The target was a DUF1320 domain-containing protein from Paenibacillaceae.

Target sequence: MYCTIDDLLGQIDKSKLIELTNDRENPAVDENGQEIIHEGNANSAIDAATAVVNTYIAMRYPVPLSPVPKIVNKLTADIAIYNLFTRHYNDEDNVFTRRYRDAIKLLEKIAADEVKLSANESAIRAYARPKVYGEDFRRMYD

Starting minibinder sequence: SRRPKAMNYLDKDGKLDISKLKEEFGDPFEEAVEAVSKNSESIKDPYFLVKDATEAMRVYLKFKRGLSDEEIDDILYED

Co-folded model of the target and the binder:
Amino acid sequence: MYCTIDDLLGQIDKSKLIELTNDRENPAVDENGQEIIHEGNANSAIDAATAVVNTYIAMRYPVPLSPVPKIVNKLTADIAIYNLFTRHYNDEDNVFTRRYRDAIKLLEKIAADEVKLSANESAIRAYARPKVYGEDFRRMYD
Amino acid sequence: SRRPKAMNYLDKDGKLDISKLKEEFGDPFEEAVEAVSKNSESIKDPYFLVKDATEAMRVYLKFKRGLSDEEIDDILYED
Repeated sequence: MYCTIDDLLGQIDKSKLIELTNDRENPAVDENGQEIIHEGNANSAIDAATAVVNTYIAMRYPVPLSPVPKIVNKLTADIAIYNLFTRHYNDEDNVFTRRYRDAIKLLEKIAADEVKLSANESAIRAYARPKVYGEDFRRMYD
Repeated sequence: SRRPKAMNYLDKDGKLDISKLKEEFGDPFEEAVEAVSKNSESIKDPYFLVKDATEAMRVYLKFKRGLSDEEIDDILYED
């Protein structure tokens, strides 16, 4: 998991996250019947976003990433929010779709080795590029 | 608009049938199907399972097989 629910709140208003994590049936509510963030649905969206990020990153780096670079945290949050948004809406002209498309474009550049993860780059590159792993990586991912 | 083919591999409980995915996509997509199988252990929502499986196969086809986005879409989606 490359981000938390609190990280999502850095990218989206709480009232909108409450809306996007709840379905019409069985919403998450507090003791007063007010809707709150549905943590189960939010974490499921984060798990799916983490899986997508790992699929791209694994082309160049051993996964899971540790520590998680701040850019990867943001990409994961943007993808998770998009996953939640598209469960409710079929509109492509919005900020969440634009953030998602930008996140995927950056992940594609990382997978193509056009962009490198900057923080802890030496540690990450050592895991992704031991001289033995160049050969083993190709056989494992062919 | 287009329907992901991975939708055809959800069972009645909303879980991906990994064995059938391996049969359908395994020979040229073996690594993608293995990644999908691993991720399905933690992803509970059927909608997200289908999206994850579709993206995993897309990445494999694009970066391991060098297919164009149009060729990939024709493989992964149906009308």

All structures and binding effects reported here were predicted by computation, and none were measured.

## Variant 1: V59R and K64L

Both mutations fell in binder helix 3, where Val59 lay against target Thr55, Tyr56 and Met59, and Lys64 also touched Met59. In the prediction, the pair seemed to hurt binding severely. The variant could not be placed reliably on the target. A long, charged arginine may have fitted poorly on the largely nonpolar patch beneath Val59, although neither mutation was tested alone.

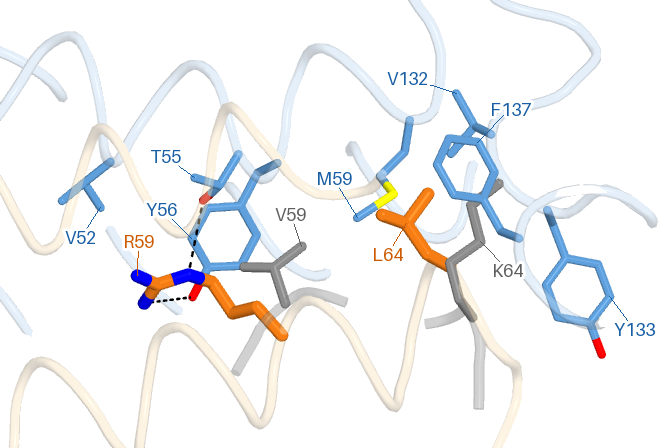
V59R and K64L near target Thr55, Tyr56 and Met59, with old side chains in gray, new ones in orange and target residues in blue. Only one of the repeated predictions is pictured each time, with dashes for its possible hydrogen bonds; the text follows the consensus of the predictions, so the two can differ.

## Variant 2: E31T and F48M

Glu31 in binder helix 2 had no consistent target contact, whereas Phe48 in helix 3 nestled among target Ser44, Ala45, Ala48, Asn83 and Arg87. By the model's reckoning, this variant was a weaker binder than the parent sequence. Its binding geometry was uncertain. Flexible methionine may have filled the site less well than a flat ring, but a contribution from E31T could not be excluded.

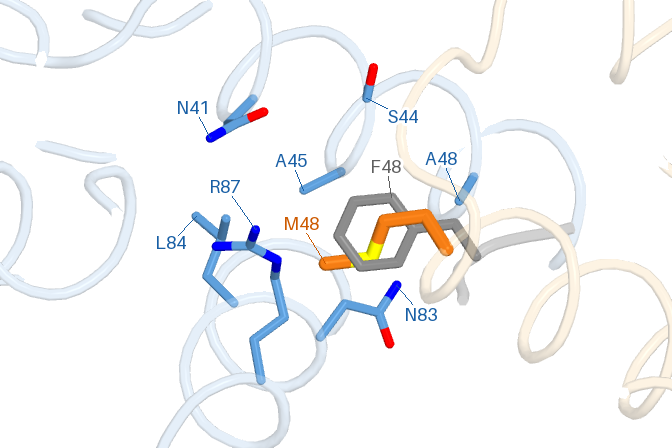
F48M beside target Ser44, Ala45, Ala48, Asn83 and Arg87.

## Variant 3: I43W and E55F

Ile43, in a binder loop, touched target Ala48, while Glu55 in helix 3 contacted target Val52 and hydrogen-bonded to Tyr56. Once both mutations were made, the predicted interaction was badly undermined. No dependable complex emerged. Crowding by tryptophan and the inability of phenylalanine to keep the hydrogen bond were both plausible causes.

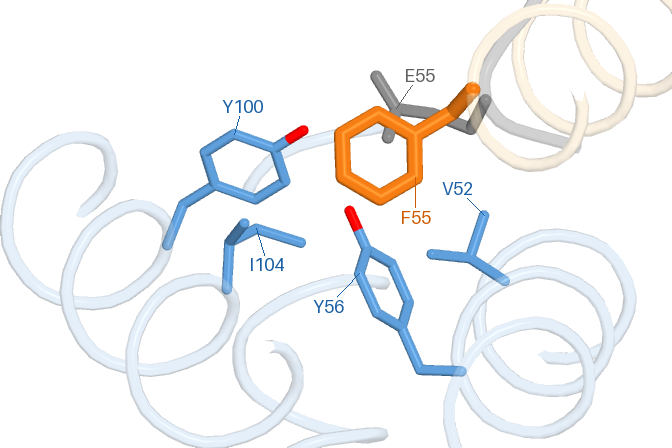
E55F, overlaid on the parent's pose, near target Val52, Tyr56, Tyr100 and Ile104.

## Variant 4: F48Y

This mutation added a hydroxyl to binder Phe48, whose ring met target Ser44, Ala45, Ala48, Asn83 and Arg87. F48Y greatly boosted predicted affinity and was carried into the parent sequence.

Tyrosine kept those contacts and formed a hydrogen bond to the backbone of target Asn83, probably anchoring a ring that already fitted. Elsewhere, binder Asp52 and Glu55 gained packing with target Val52 and Tyr56, respectively, and binder Arg58 formed a salt bridge with target Glu108. Binder Tyr47 and Phe63 lost some packing.

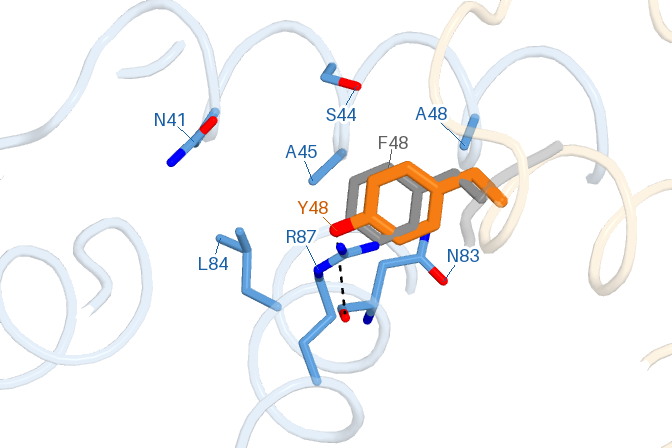
F48Y among target Ser44, Ala45, Ala48, Asn83 and Arg87.

## Variant 5: K51R

Lys51 in binder helix 3 was hydrogen-bonded to target Thr86. K51R seemed not to matter for predicted binding, and the parent sequence was kept. Arginine preserved the bond and leaned against target Tyr82 and Thr86, but binder Arg58 lost its salt bridge, so the changes may have offset each other.

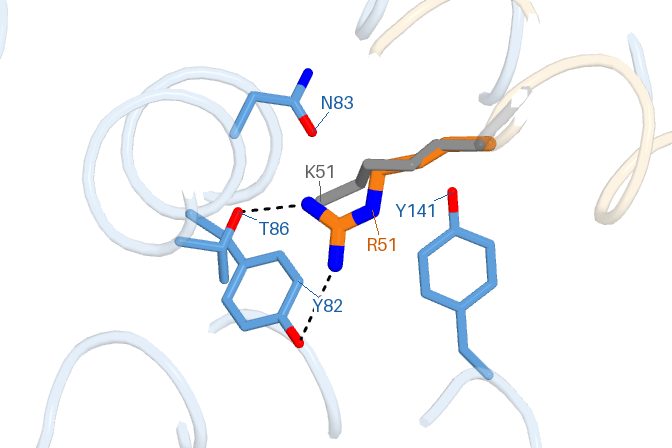
K51R near target Tyr82, Asn83 and Thr86.

## Variant 6: E41K and K64F

Glu41 in binder helix 2 had no regular partner on the target, and binder Lys64 touched target Met59. The model rated this variant a far weaker binder than the parent sequence. Phe64 contacted target Met59 and Phe137, while Lys41 remained unengaged. However, binder Asp52 lost its packing with target Ala48 and Val52, and binder Arg58 lost its salt bridge. These distant losses may have outweighed the new aromatic contact, though the responsible mutation was unclear.

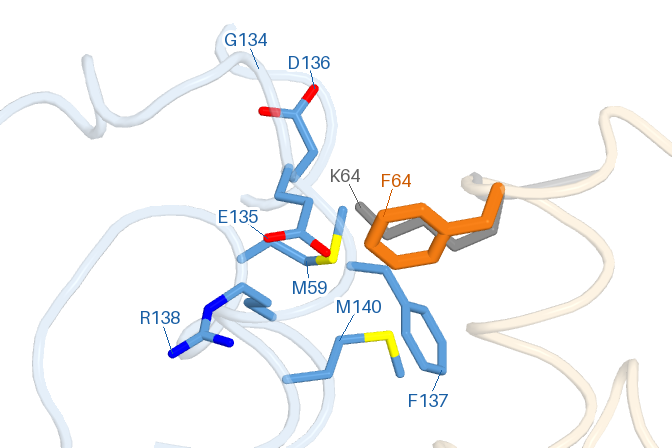
K64F near target Met59, Phe137 and Met140.

## Variant 7: Y47S and K62P

In binder helix 3, Tyr47 hydrogen-bonded to target Thr86 and rested against Arg87, while Lys62 formed a salt bridge with target Glu108. With both mutations in place, the modelled interaction was severely undermined. The binder's position could not be established. Proline lacks a backbone amide hydrogen and may have disrupted the helix, and serine was probably too short to stand in for tyrosine.

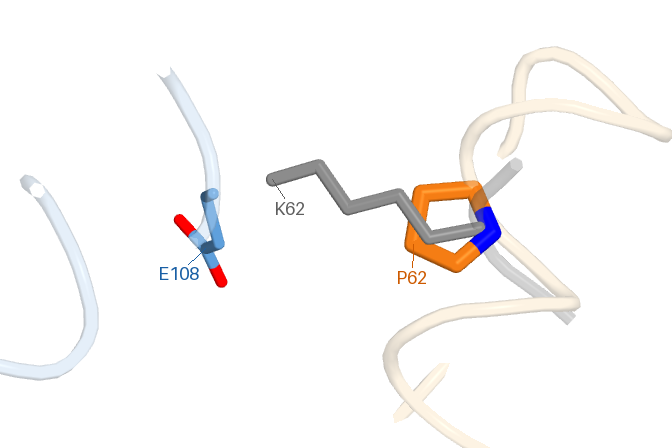
K62P beside target Glu108.

## Variant 8: Y47E, Y48Q and V59Q

Binder Tyr47 engaged target Thr86 and Arg87, Tyr48 occupied the site around target Ala48 and Asn83, and Val59 covered target Thr55, Tyr56 and Met59. The combined mutations heavily compromised predicted affinity. No convincing arrangement of the complex was found. Exchanging rings and a branched hydrophobic group for flexible polar side chains probably removed much of the nonpolar contact along helix 3.

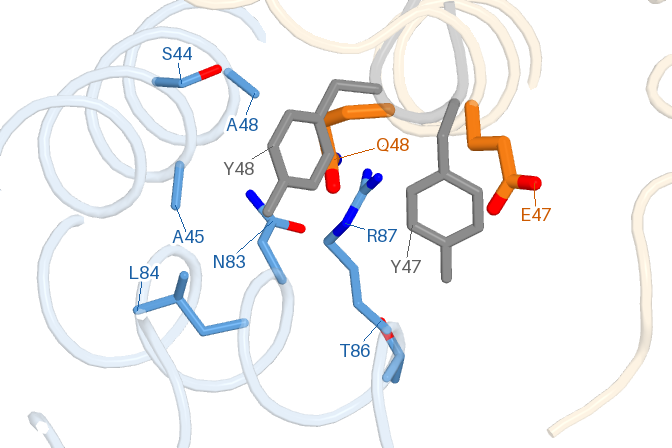
Y47E and Y48Q, overlaid on the parent's pose, near target Ala48, Asn83, Thr86 and Arg87.

## Variant 9: D52F

Asp52 in binder helix 3 sat against target Ala48 and Val52. D52F appeared to make little difference to computed binding and was not retained at this step. The ring contacted target Ala51 and Val52, and binder Phe63 regained contact with target Tyr56, but binder Lys51 lost its hydrogen bond to target Thr86. A better match to this nonpolar surface may have been balanced by that loss.

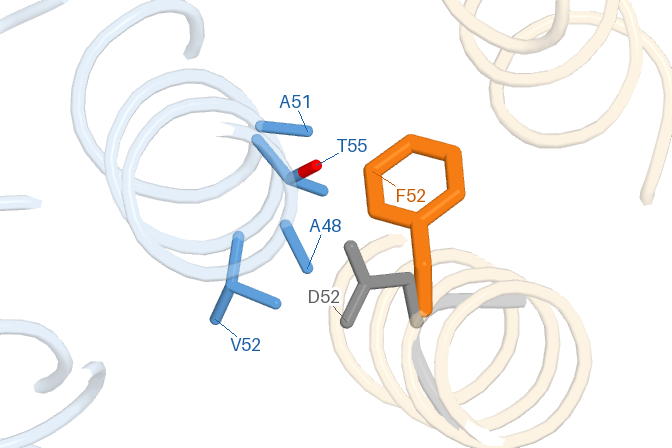
D52F near target Ala48, Ala51, Val52 and Thr55.

## Variant 10: K38R

Lys38 in binder helix 2 made no lasting contact with the target. By the model's reckoning, K38R gave about as good a binder as the parent sequence, which stayed in place. Arginine found no steady partner either, as might be expected of a conservative change outside the interface. Several contacts shifted elsewhere, including loss of the binder's Arg58 salt bridge, without evident net effect.

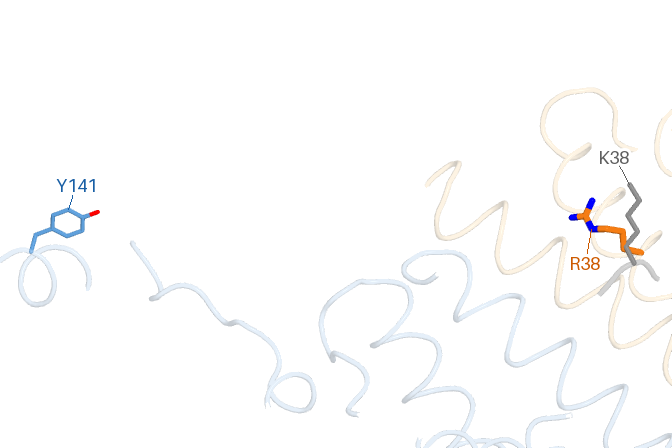
K38R with target Tyr141.

## Variant 11: Y60K and F63P

In binder helix 3, Tyr60 had no stable target contact, whereas Phe63 lay across target Met59, Glu108, Ala111 and Ala112. Once these mutations were introduced, the predicted interaction was greatly weakened. The resulting complex was too uncertain to interpret. Proline removed a well-seated ring and may have distorted the helix, but its effect was not separated from that of Y60K.

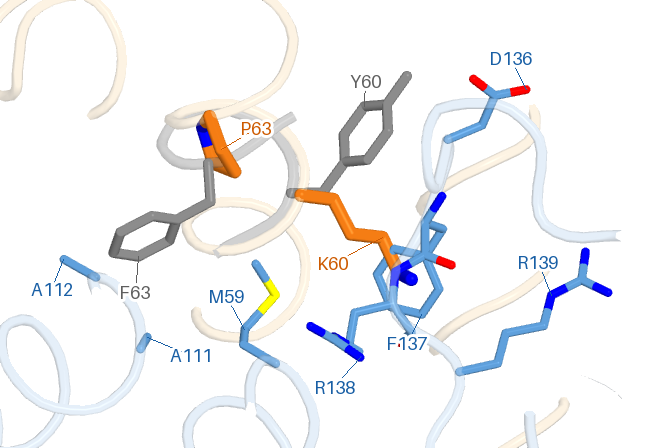
Y60K and F63P, overlaid on the parent's pose, near target Met59, Ala111, Ala112 and Phe137.

## Variant 12: I43M, Y48F and K64L

Binder Ile43 and Lys64 touched target Ala48 and Met59, respectively, and binder Tyr48 bonded to the backbone of target Asn83. Together, the mutations sharply compromised expected affinity. New contacts could not be assigned with confidence. Removal of the tyrosine hydroxyl probably contributed, given the earlier benefit of F48Y alone.

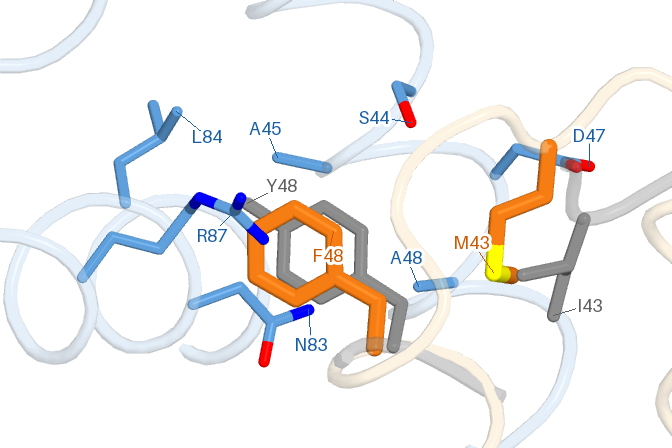
I43M and Y48F, overlaid on the parent's pose, near target Ser44, Ala48, Asn83 and Arg87.

## Variant 13: K44D

This mutation reversed the charge of Lys44, a binder loop residue with no persistent target contact. K44D seemed to leave predicted binding essentially unchanged and was not carried forward. Aspartate also stayed clear of the target, suggesting that charge mattered little here. Elsewhere, binder Tyr60 and Phe63 gained packing while Arg58 lost its salt bridge.

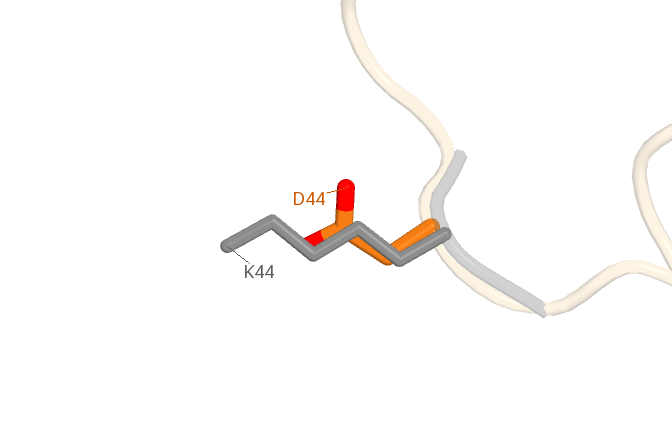
K44D, with no target residue close enough to be drawn.

## Variant 14: N39S and Y48F

Asn39 in binder helix 2 only grazed target Asn54, while binder Tyr48 combined ring packing with its bond to target Asn83. The model judged this variant a weaker binder than the parent sequence. Ser39 brushed target Ala51, and Phe48 kept the ring contacts without the hydrogen bond. Binder Lys51 also lost its bond to target Thr86. The result again suggested a role for the hydroxyl, although N39S may have contributed.

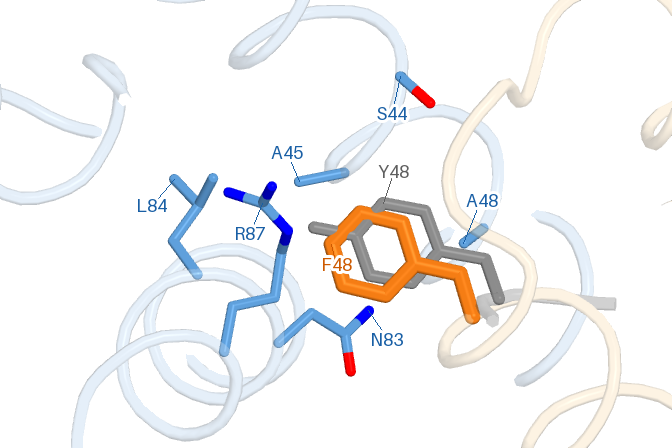
Y48F among target Ser44, Ala45, Ala48, Asn83 and Arg87.

## Variant 15: K51R, D52F and A53F

Along binder helix 3, Lys51 bonded to target Thr86, Asp52 touched target Ala48 and Val52, and Ala53 had no consistent target contact. Once all three mutations were made, the predicted interaction was strengthened, and this variant became the parent sequence.

The binder shifted on the target. Arg51 lay against target Tyr82 and hydrogen-bonded to Asn83 and Thr86, while Phe52 reached target Ala51, Val52 and Phe137. Binder Tyr47 gave up contacts with target Thr86 and Arg87, and binder Glu55 lost packing with target Tyr56. Because K51R and D52F had each been neutral alone, the gain probably arose from their combination or indirectly from Phe53, which itself found no steady partner.

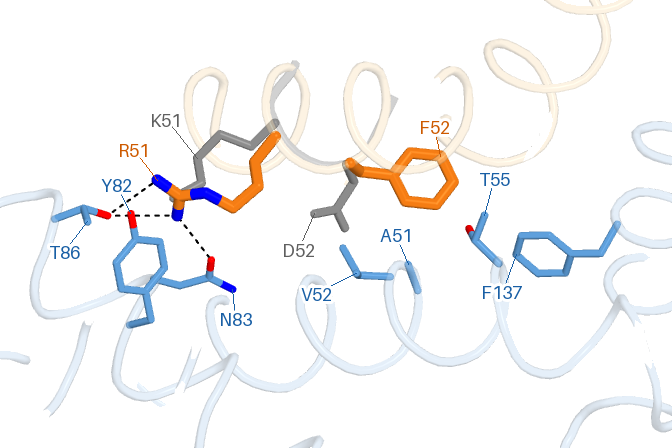
K51R and D52F near target Ala51, Val52, Tyr82, Asn83, Thr86 and Phe137.

## Variant 16: V36I and E55H

Val36 in binder helix 2 touched target Met140, and binder Glu55 contacted target Val52 while hydrogen-bonding to Tyr56 and Tyr100. The two mutations greatly boosted computed affinity, and both entered the parent sequence.

Ile36 stayed against target Met140. His55 kept the contacts of glutamate and added packing with target Tyr56 and Ile104, although binder Lys62 lost its salt bridge to target Glu108. A ring able to form hydrogen bonds probably suited this partly nonpolar site better than a carboxylate, but the share due to V36I was unknown.

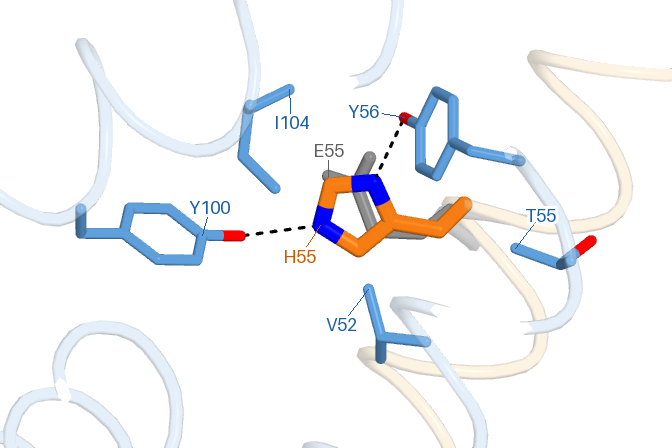
E55H near target Val52, Tyr56, Tyr100 and Ile104.

## Variant 17: N39V, F52A and H55E

Binder Asn39 lightly touched target Phe137, Phe52 covered target Ala51 and Val52, and His55 engaged target Val52, Tyr56, Tyr100 and Ile104. These mutations seemed to hurt predicted binding greatly and were discarded. Ala52 scarcely reached target Val52, and Glu55 kept only its contact with Val52 and its bond to Tyr56. New packing by binder Val39, Ile43 and Ala56 apparently could not compensate for the missing rings.

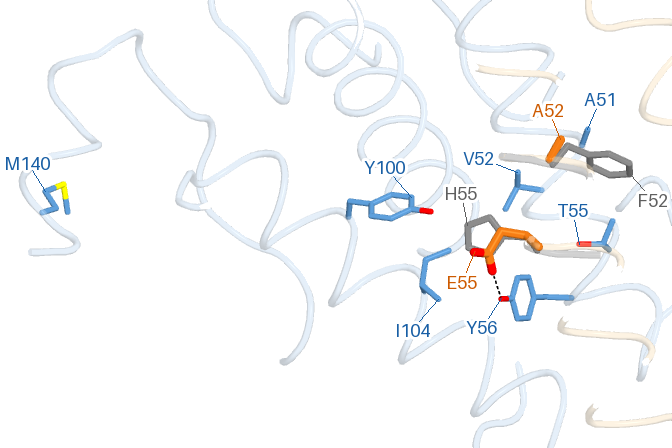
F52A and H55E near target Ala51, Val52, Tyr56, Tyr100 and Ile104.

## Final design and interface preferences

Variant 16 was the best design overall. It carried V36I, F48Y, K51R, D52F, A53F and E55H, and was predicted to bind far better than the starting minibinder.

Final sequence: SRRPKAMNYLDKDGKLDISKLKEEFGDPFEEAVEAISKNSESIKDPYYLVRFFTHAMRVYLKFKRGLSDEEIDDILYED

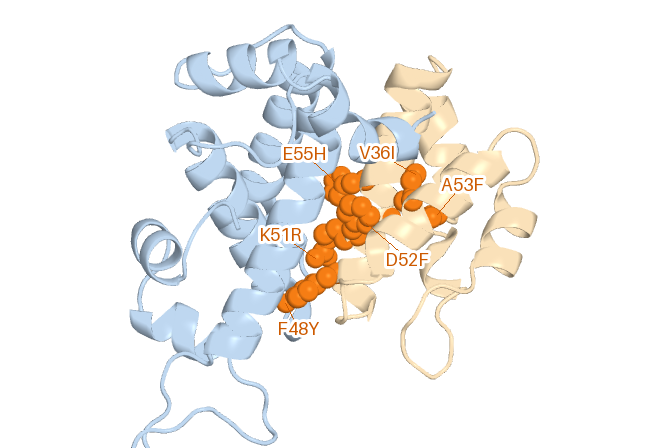
The whole final complex, with the target in pale blue, the binder in pale orange and side chains that differ from the start as orange spheres.

The predictions favored an interface carried by binder helix 3, combining nonpolar packing with well-placed hydrogen bonds. The clearest preference was for tyrosine at position 48, beside target Ala48, Asn83 and Arg87, although its bond to the Asn83 backbone was not evident in the final complex. Arginine at 51, reaching target Tyr82, Asn83 and Thr86, and phenylalanine at 52, over target Ala51 and Val52, were favored together with binder Phe53. Histidine at 55, among target Tyr56, Tyr100 and Ile104, was favored together with isoleucine at 36, against target Met140.

Hydrophobic Val59 and Phe63 of the binder covered the surface around target Met59, and binder Val59, Tyr60 and Lys64 met target Tyr141. The predictions disfavored variants that put proline in helix 3, removed the rings at 48, 52, 55 or 63, placed polar residues at 59, or used purely hydrophobic side chains at 55 or 64, though all of these warnings came from combined mutations. Single changes at the noncontacting positions 38 and 44 offered no predicted benefit.